Designing a nanobody against sarcosine oxidase subunit gamma

The surface this nanobody covers on bacterial sarcosine oxidase subunit gamma is a patch of short strand segments and loops, mixing charged side chains, hydrophobic ones and exposed backbone. All structures and binding outcomes here come from computer prediction, not from measurement.

Target sequence: MNQPRHDPSRHDPPRHDPLGHLALAAKRNDNTDSAGVTMRALPYRPSLILRGESDDTAFLEGCRKALGIDVPLAPGHVAGGDDFTALWLGPSEWLILGRNGRDRLAENLAGCHHALIDNGDGQQVIALSGARAGAVLSKLCPLDLGGPEMDPGRCARSVLAGIGVTIWRGDTGAFQMHVGRSFADYAWRIIADAGLEYGIVAILEDAGSDR

Starting nanobody: QVQLVESGGGSVQAGGSLRLSCAASGNTSEIYILGWFRQAPGKEREGVAALTIVDDATYYADSVKGRFTVSLDNAKNTVYLQMNSLKPEDTALYYCAASTNGWFSNVGREKSVSYWGQGTQVTVSA

Folding the sequences together gives this model.
């Protein structure tokens, strides 16, 4: 899984926050009530791709033991617990968010048919919120963002202006876009551009250390 | 590890105000939700207010809505709880809490908390 993480013209594959070269002091815009859209670079969240047979009860039980949740079996559904979140990506494929998921899954799935693909530093999460967030994404993404398949709590794998993306609409209604780290700068810029007509505020988190 | 340090507790007469602060330090890069719990004498610890960094959505317990306001200063990694119109029943040990879980609907449950502060006492006299 390793991708370059900087300016596309400079292919340098370090493991770090792909938006670090755009780092600004993280702050809330005091006048965000006038903006139609707010975009945020969210903190890094450990993730991996889990594959296995959805009708294999030993696999499902092992997942439950490892994650403390039942992985979703219905298309586009998300299950969340105290430590982990599982997003359905396909009949035998899930995105698992949370720290230490690989070790726990490997331990509890020993003897079951499965695959774990490390998504470690390979994904950036961009949040988009506000009354016009759906309108902005509709310019870039073929999903029906106003339909029931993207109600709060749902997820889908799609494309964002030609870039592969997993979109999760969280339970507060904000869209969270998981994009490959090497495309994070591009994704950030095209979302910001698409939001210009609505008034967009861009916020980058900065905890005082290189992320 | 994340360290949460509360301050601003104290004694006040009913009808008064206090502002609690909670400074977060350490490996804060995974924190998605910051908030406050409280534990009154003889009662279970309960969620009071919280804020998610995803879209600044807030949560308030019914008993404090309209009186308490949670806010975040990202530049200082500090969450605040402004407590107005205080009542004797607000007397409690107040804890700062942080969660790495992105599910806002779990806010207010102790199980969803990843890190706790030491607590700061608020005492409201009649």
């Amino acid at each position: 899984m390793n991708q370059p993480r900087h300016d596309p013209s400079r292919h340098d594959p370090p493991r770090h926050d792909p938006l670090g070269h755009l780092a600004l002091a993280a702050k809330r815009n005091d006048n965000t009530d006038s903006a139609g859209v707010t975009m945020r670079a969210l903190p890094y969240r450990p993730s991996l791709i889990l594959r296995g047979e959805s009708d294999d009860t030993a696999f499902l039980e092992g997942c439950r033991k490892a994650l403390g949740i039942d992985v979703p079996l219905a298309p586009g559904h998300v299950a969340g617990g105290d430590d982990f979140t599982a997003l359905w990506l396909g009949p035998s494929e899930w995105l698992i968010l949370g720290r230490n998921g690989r070790d726990r899954l490997a331990e509890n799935l020993a003897g079951c048919h499965h695959a774990l693909i490390d998504n470690g530093d390979g994904q950036q999460v961009i949040a988009l919120s506000g009354a016009r967030a759906g309108a902005v994404l509709s310019k870039l993404c073929p999903l029906d963002l106003g339909g029931p398949e993207m109600d709060p709590g749902r997820c889908a794998r799609s494309v964002l202006a030609g870039i592969g993306v997993t979109i999760w609409r969280g339970d507060t209604g904000a869209f969270q876009m998981h994009v490959g780290r090497s495309f994070a700068d591009y994704a950030w810029r095209i979302i910001a551009d698409a939001g210009l007509e609505y008034g967009i505020v861009a916020i980058l988190e900065d905890a005082g250390s290189d992320r | 590890q994340v360290q949460l340090v509360e301050s601003g507790g104290g004694s006040v007469q009913a009808g008064g105000s206090l502002r609690l602060s909670c400074a977060a330090s350490g490996n804060t890069s995974e924190i998605y939700i910051l908030g406050w719990f409280r534990q009154a004498p003889g009662k279970e610890r309960e969620g009071v207010a919280a804020l998610t960094i995803v879209d600044d959505a807030t949560y308030y317990a019914d008993s404090v809505k309209g009186r308490f306001t949670v806010s975040l200063d990202n530049a200082k990694n500090t969450v605040y709880l402004q407590m107005n119109s205080l009542k004797p029943e607000d007397t409690a040990l107040y804890y700062c809490a942080a969660s790495t879980n992105g599910w806002f609907s779990n806010v207010g449950r102790e199980k969803s908390v990843s890190y706790w502060g030491q607590g700061t006492q608020v005492t409201v006299s009649a």

Residues are numbered sequentially along each chain, without an antibody numbering scheme. Each step mutates the nanobody and compares it with the parent, the best design up to that point.

1. Is the I53Y variant a poorer binder of the target than the parent? Prediction: Yes, far poorer. In the parent, Ile53 of CDR2 rests against the target's Pro43, while the tyrosine variant cannot be placed reliably on the target. A compact aliphatic side chain suits a proline ring, and the longer, rigid tyrosine may not fit the space.

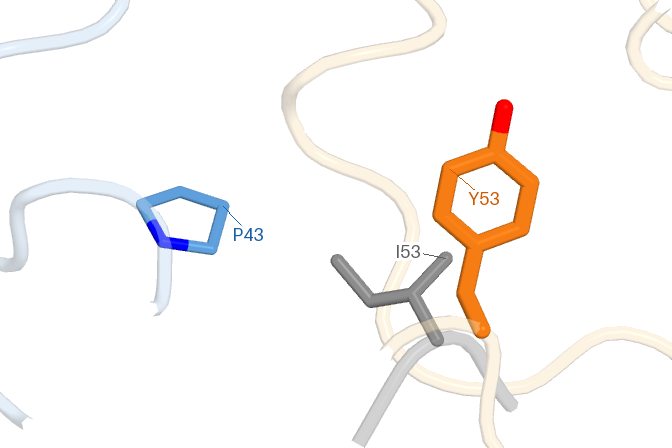
I53Y beside Pro43, with the old side chain in gray, the new one in orange and the target's residues in blue. Throughout, dashed lines are the polar contacts of just the one model drawn; some don't hold up in repeat predictions, and the text doesn't count them.

2. Good or bad for binding: E30S/D55E? Prediction: Very bad. The parent's Glu30, in CDR1, forms a salt bridge with the target's Arg99, and its Asp55, in CDR2, hydrogen-bonds to Thr172 and lies against Ala174. No dependable binding mode emerges for the variant. Serine gives up the charge pairing and glutamate lengthens a short polar contact, so either could be responsible.

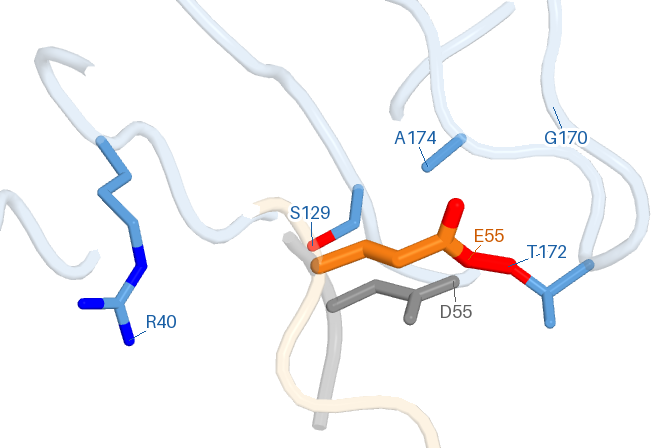
D55E among the target's Arg40, Ser129, Gly170, Thr172 and Ala174.

3. Does N101A/S112E damage the interface with the target? Prediction: Yes, binding likely suffers greatly. Both positions are in CDR3, where Asn101 hydrogen-bonds to the target's backbone at Gly81 and Asp82, and Ser112 just brushes Asp82. The variant's position on the target is uncertain. Alanine has no side-chain hydrogen bonds to offer, and the new glutamate may be repelled by Asp82.

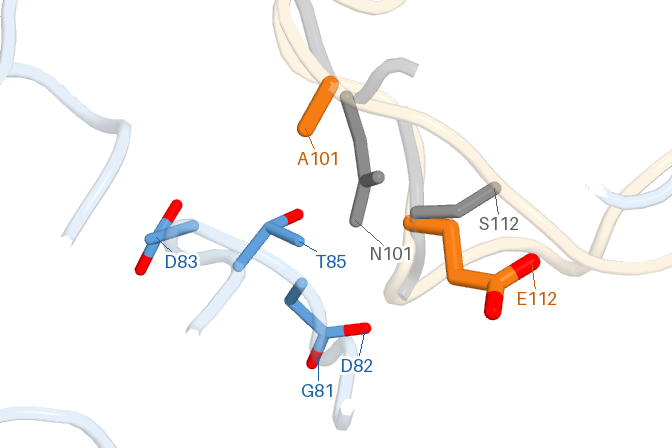
N101A/S112E laid onto the parent's pose, with the target's Gly81, Asp82, Asp83 and Thr85.

4. What is the expected affinity change for S29R/S105V? Prediction: A large decrease. The parent's Ser29, in CDR1, touches the target's Arg211, and Ser105, in CDR3, hydrogen-bonds to Asp171 through both backbone and side chain. The variant finds no convincing pose. Arginine could bring like charges together, while valine replaces a hydroxyl with a branched, nonpolar group beside an acid.

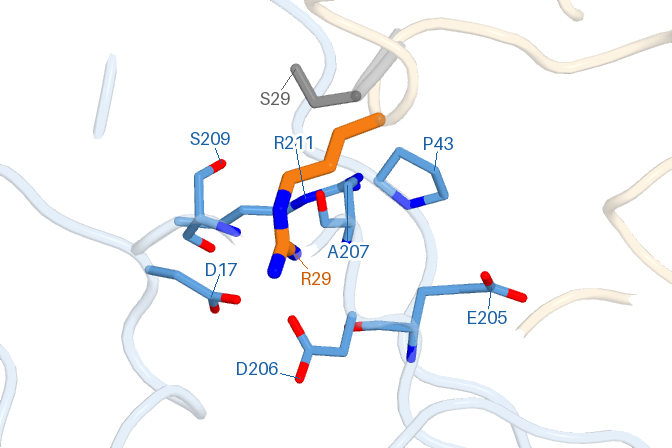
S29R laid onto the parent's pose, near the target's Pro43, Glu205, Asp206 and Arg211.

5. Is F104N/S112N likely to strengthen binding? Prediction: No, it probably weakens it greatly. Phe104 of CDR3 lies against the target's Thr172 and makes a backbone hydrogen bond to Asp171, whereas Ser112 has only its glancing contact with Asp82. The variant cannot be docked with confidence. Losing the aromatic ring seems the likelier cause, though the two mutations are not separated.

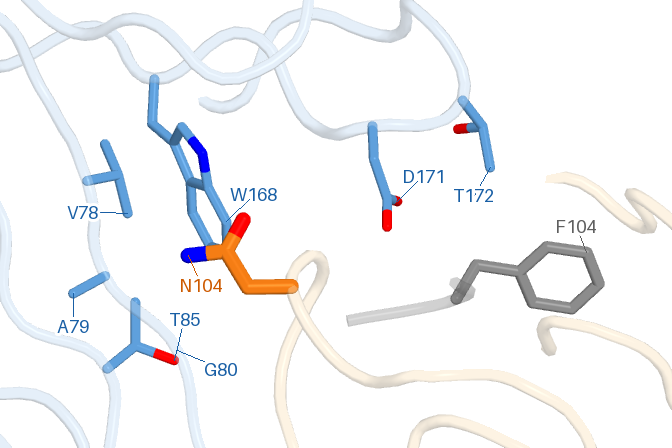
F104N laid onto the parent's pose, near the target's Trp168, Asp171 and Thr172.

6. Is the T100Y/Y115E variant a poorer binder than the parent? Prediction: No, it is a better binder. Neither CDR3 position has a lasting target contact in the parent. Tyr100 now reaches the target's Arg99, while Glu115 stays clear of the interface. An aromatic ring is a good partner for arginine's flat, charged end, which may explain the gain, but Glu115 could contribute indirectly. Both mutations are carried forward.

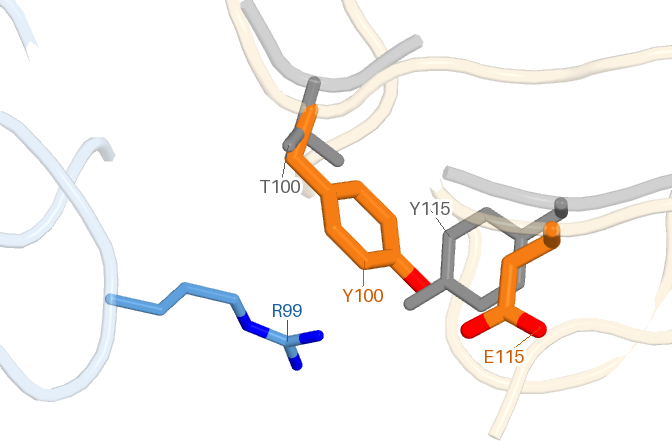
T100Y/Y115E, shown with the target's Arg99.

7. Good or bad for binding: G102L/S105R? Prediction: Good. In CDR3, Gly102 only grazes the target's Arg45 and Asp171, but Leu102 nestles against Arg45, Leu97 and Trp168, plausibly filling a hydrophobic hollow. Arg105 keeps the backbone hydrogen bond to Asp171 and trades serine's side-chain bond for one to the backbone of Gly80. The binder's Trp103 also gains a hydrogen bond to the target's Thr85. The credit cannot be divided, and both mutations join the parent.

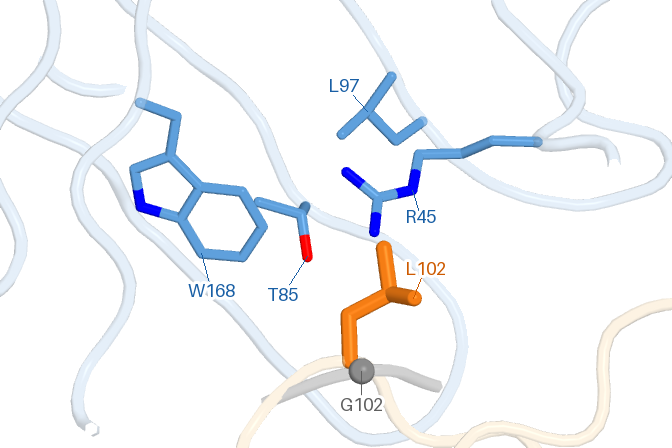
G102L with the target's Arg45, Thr85, Leu97 and Trp168.

8. Would T52S harm the interface? Prediction: No, it likely benefits binding. Thr52 of CDR2 has only a faint contact with the target's Thr172, and Ser52 has no persistent contact at all. Dropping a methyl group might let the loop settle more easily, but the contacts do not explain the gain. The mutation is kept.

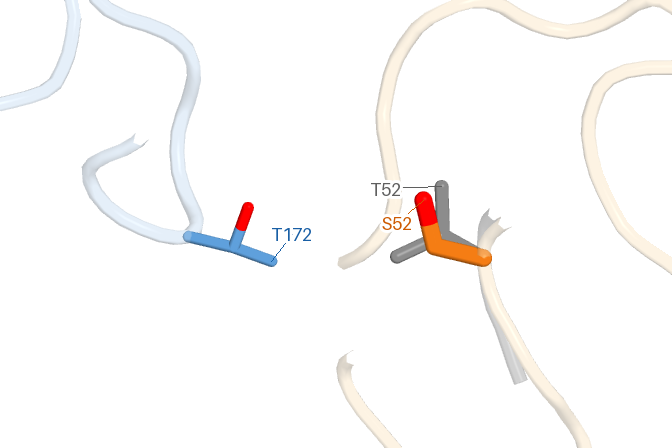
T52S near the target's Thr172.

9. What is the expected affinity change for V54G/Y100L? Prediction: A large decrease. The parent's Val54, in CDR2, sits against the target's Leu42 and Gln176 and makes a backbone hydrogen bond to Arg40, while Tyr100 leans on Arg99. No trustworthy complex is obtained for the variant. Glycine removes the nonpolar side chain and may loosen the loop, and leucine lacks a ring to lay against arginine. The parent stands.

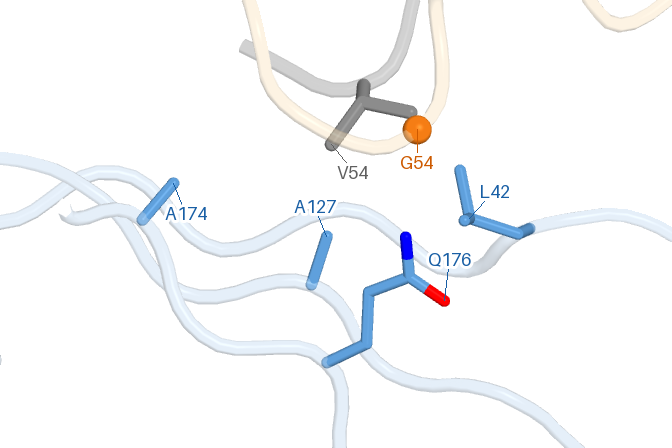
V54G with the target's Leu42, Ala127, Ala174 and Gln176.

10. Is D55E/Y100R likely to strengthen binding? Prediction: No, it probably weakens it greatly. Arg100 still touches the target's Arg99, but now sets one positive charge beside another. Glu55 keeps a hydrogen bond to Thr172, adds bonds to the backbone of Asp171 and Thr172, and moves from Ala174 toward Gly170. Other contacts rearrange: some appear, but the binder's Val54 loses its hydrogen bond to Arg40, and its Tyr32 loses the one to Arg45. Repulsion and a displaced CDR2 may both outweigh the new bonds.

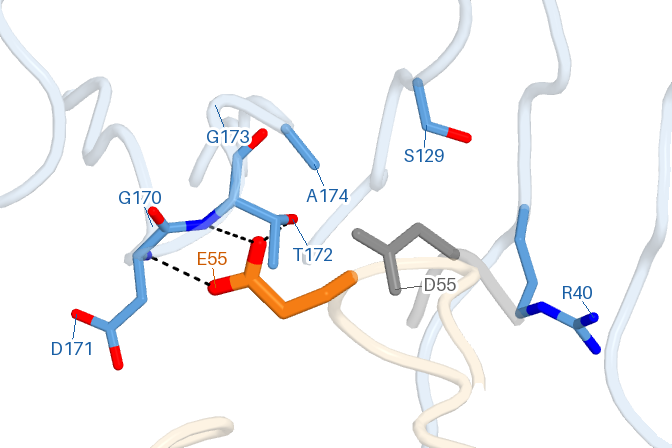
D55E with the target's Arg40, Ser129 and the stretch from Gly170 to Ala174.

11. Is the T28L/W103Y variant a poorer binder than the parent? Prediction: Yes, far poorer. Thr28 of CDR1 hydrogen-bonds to the backbone of the target's Gly208, while Leu28 holds no steady contact. In CDR3, Tyr103 retains tryptophan's contacts with Val78, Gly80 and Trp168 and adds Ala79, but loses Asp171 and the hydrogen bond to Thr85. Although the binder's Arg105 gains a salt bridge to Asp171, its Leu102 leaves Leu97 and its Phe104 leaves Asp171 and Thr172. The larger indole may help seat the whole loop.

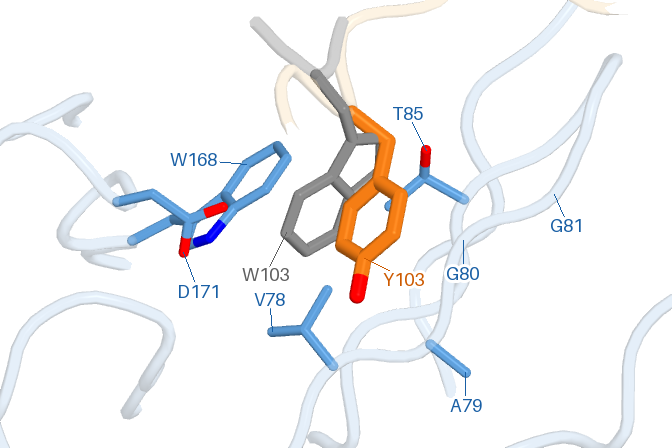
W103Y with the target's Val78 to Gly81, Thr85, Trp168 and Asp171.

12. Good or bad for binding: T28K/E30W? Prediction: Bad. Lys28 gives up threonine's hydrogen bond to the target's Gly208 and merely skims Ala207. Glu30 touches Tyr44 and Pro46 and pairs with Arg99, whereas Trp30 spreads over Arg45, Pro46, Gly98 and Arg99 without a salt bridge. The broader packing apparently fails to repay the lost polar contacts of CDR1.

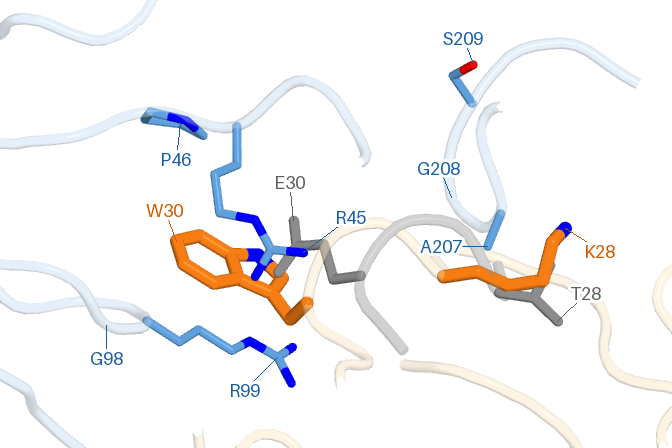
T28K/E30W near the target's Arg45, Pro46, Arg99, Ala207 and Gly208.

13. Does D56E/R105N damage the interface? Prediction: Yes, binding likely suffers. In CDR2, Glu56 preserves aspartate's salt bridge with the target's Arg40 and also packs against it. Asn105 keeps the backbone hydrogen bond to Asp171, Arg105's only steady contact in this parent, and adds a side-chain bond. The contacts do not account for the decline, though losing a positive charge near Asp171 might matter.

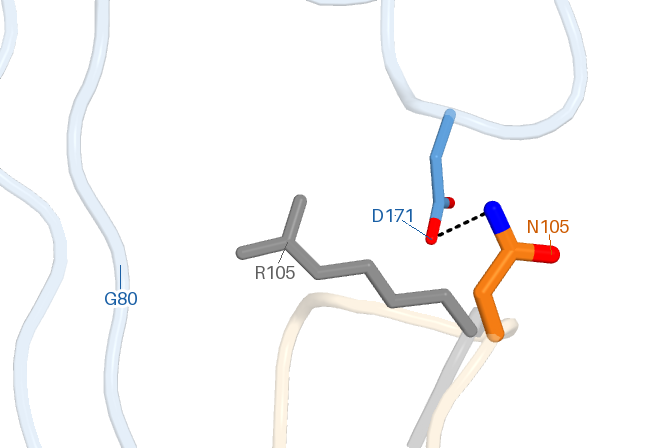
R105N with the target's Gly80 and Asp171.

14. What is the expected affinity change for N101L/F104K? Prediction: A large decrease. In this parent, Asn101 only brushes the target's Gly81 and Asp82, while Phe104 still holds Asp171 through its backbone and rests on Thr172. The variant has no well-defined pose. Leucine puts a nonpolar group by a polar loop, and a flexible, charged lysine is probably a poor substitute for the ring.

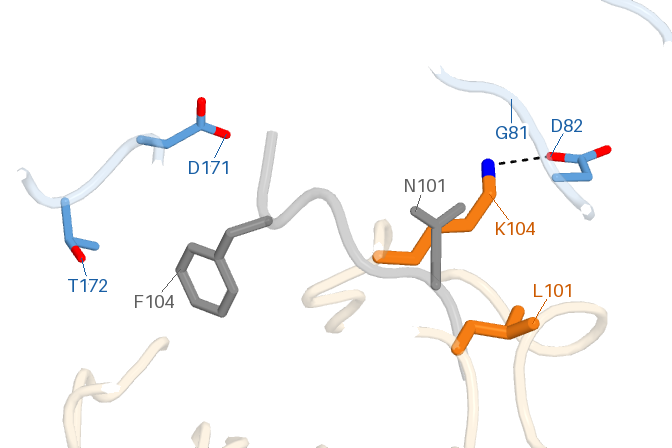
N101L/F104K with the target's Gly81, Asp82, Asp171 and Thr172.

15. Is Y100G/F104G likely to strengthen binding? Prediction: No, it probably weakens it greatly. Gly100 loses tyrosine's contact with the target's Arg99, and Gly104 leaves Asp171 and Thr172 to hover near Gly81, Asp82 and Asp83. The pose shifts, and although Arg105 pairs with Asp171, the binder loses its hydrogen bonds from Tyr32 to Arg45 and from Val54 to Arg40. Swapping both rings for glycine probably costs CDR3 rigidity as well as packing.

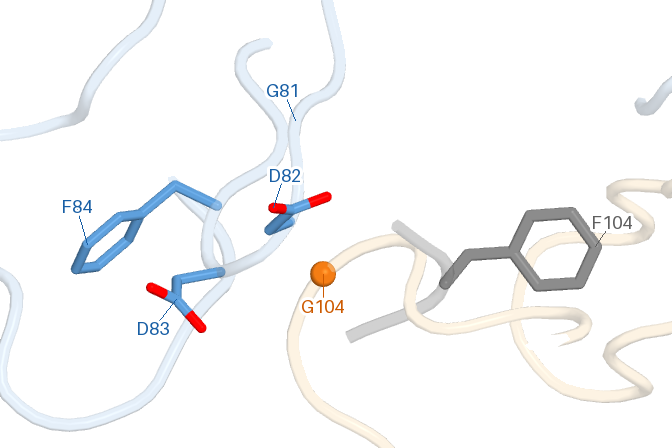
F104G, with the old binder laid onto the new pose, beside the target's Gly81 to Phe84.

16. Is the N101S variant a poorer binder than the parent? Prediction: No, a roughly equivalent binder. Like asparagine, Ser101 makes only slight contact with the target's Gly81 and Asp82, while the binder's Glu30 and Tyr100 engage Arg99 a little more. A small polar residue seems sufficient here in this parent. With no clear gain, Asn101 stays.

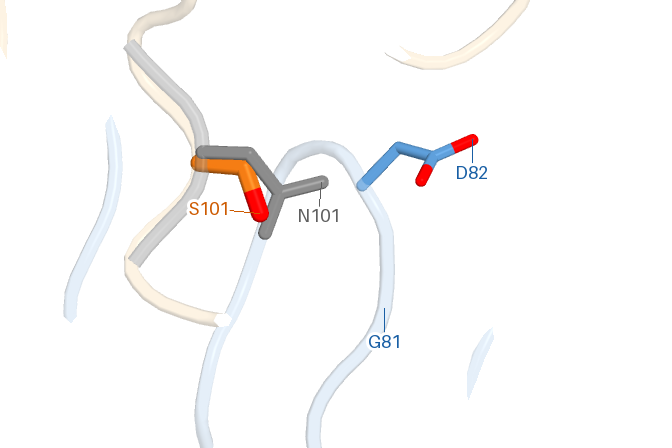
N101S beside the target's Gly81 and Asp82.

The best design is the one from step 8, carrying T52S/T100Y/G102L/S105R/Y115E. It is predicted to bind far better than the starting nanobody, with a confidently modelled interface.

Final nanobody: QVQLVESGGGSVQAGGSLRLSCAASGNTSEIYILGWFRQAPGKEREGVAALSIVDDATYYADSVKGRFTVSLDNAKNTVYLQMNSLKPEDTALYYCAASYNLWFRNVGREKSVSEWGQGTQVTVSA

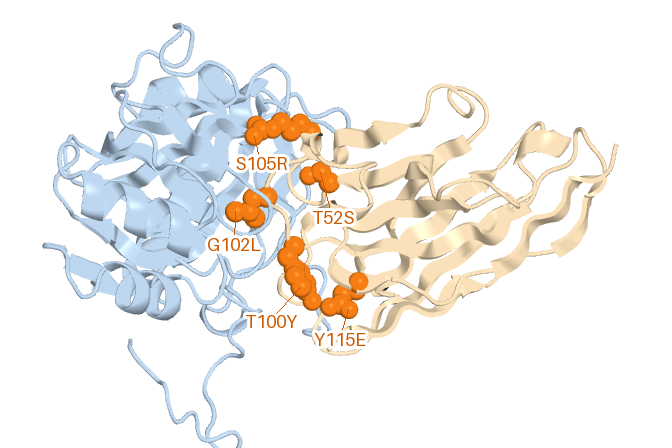
The whole final complex, with the target in pale blue, the binder in pale orange and the side chains that differ from the start as orange spheres.

What does this target want from a binder? The predictions favor a CDR3 rich in aromatic and hydrophobic side chains: Tyr100 against the target's Arg99, Leu102 against Arg45, Leu97 and Trp168, Trp103 across Val78, Gly80, Thr85 and Trp168, and Phe104 on Thr172. The backbone at binder positions 104 and 105 holds the target's Asp171, with arginine at 105 in the best design.

Around this core, the predictions favor acids facing the target's arginines, Glu30 at Arg99 and Asp56 at Arg40, and short polar side chains at Thr28 and Asp55 for hydrogen bonds to Gly208 and Thr172. The binder's Tyr32, Ile53 and Val54 cover the target's Leu42 and Pro43, with compact aliphatic residues suiting the latter two binder positions. Serine is preferred to threonine at 52, and position 101 accepts asparagine or serine.

The predictions argue against tyrosine at 53 and, less certainly because those mutations come in pairs, against like charges facing each other, replacing the CDR3 aromatics, stripping Val54 or lengthening the CDR2 aspartates. Extra contacts alone do not ensure a better predicted binder, particularly when established ones are lost.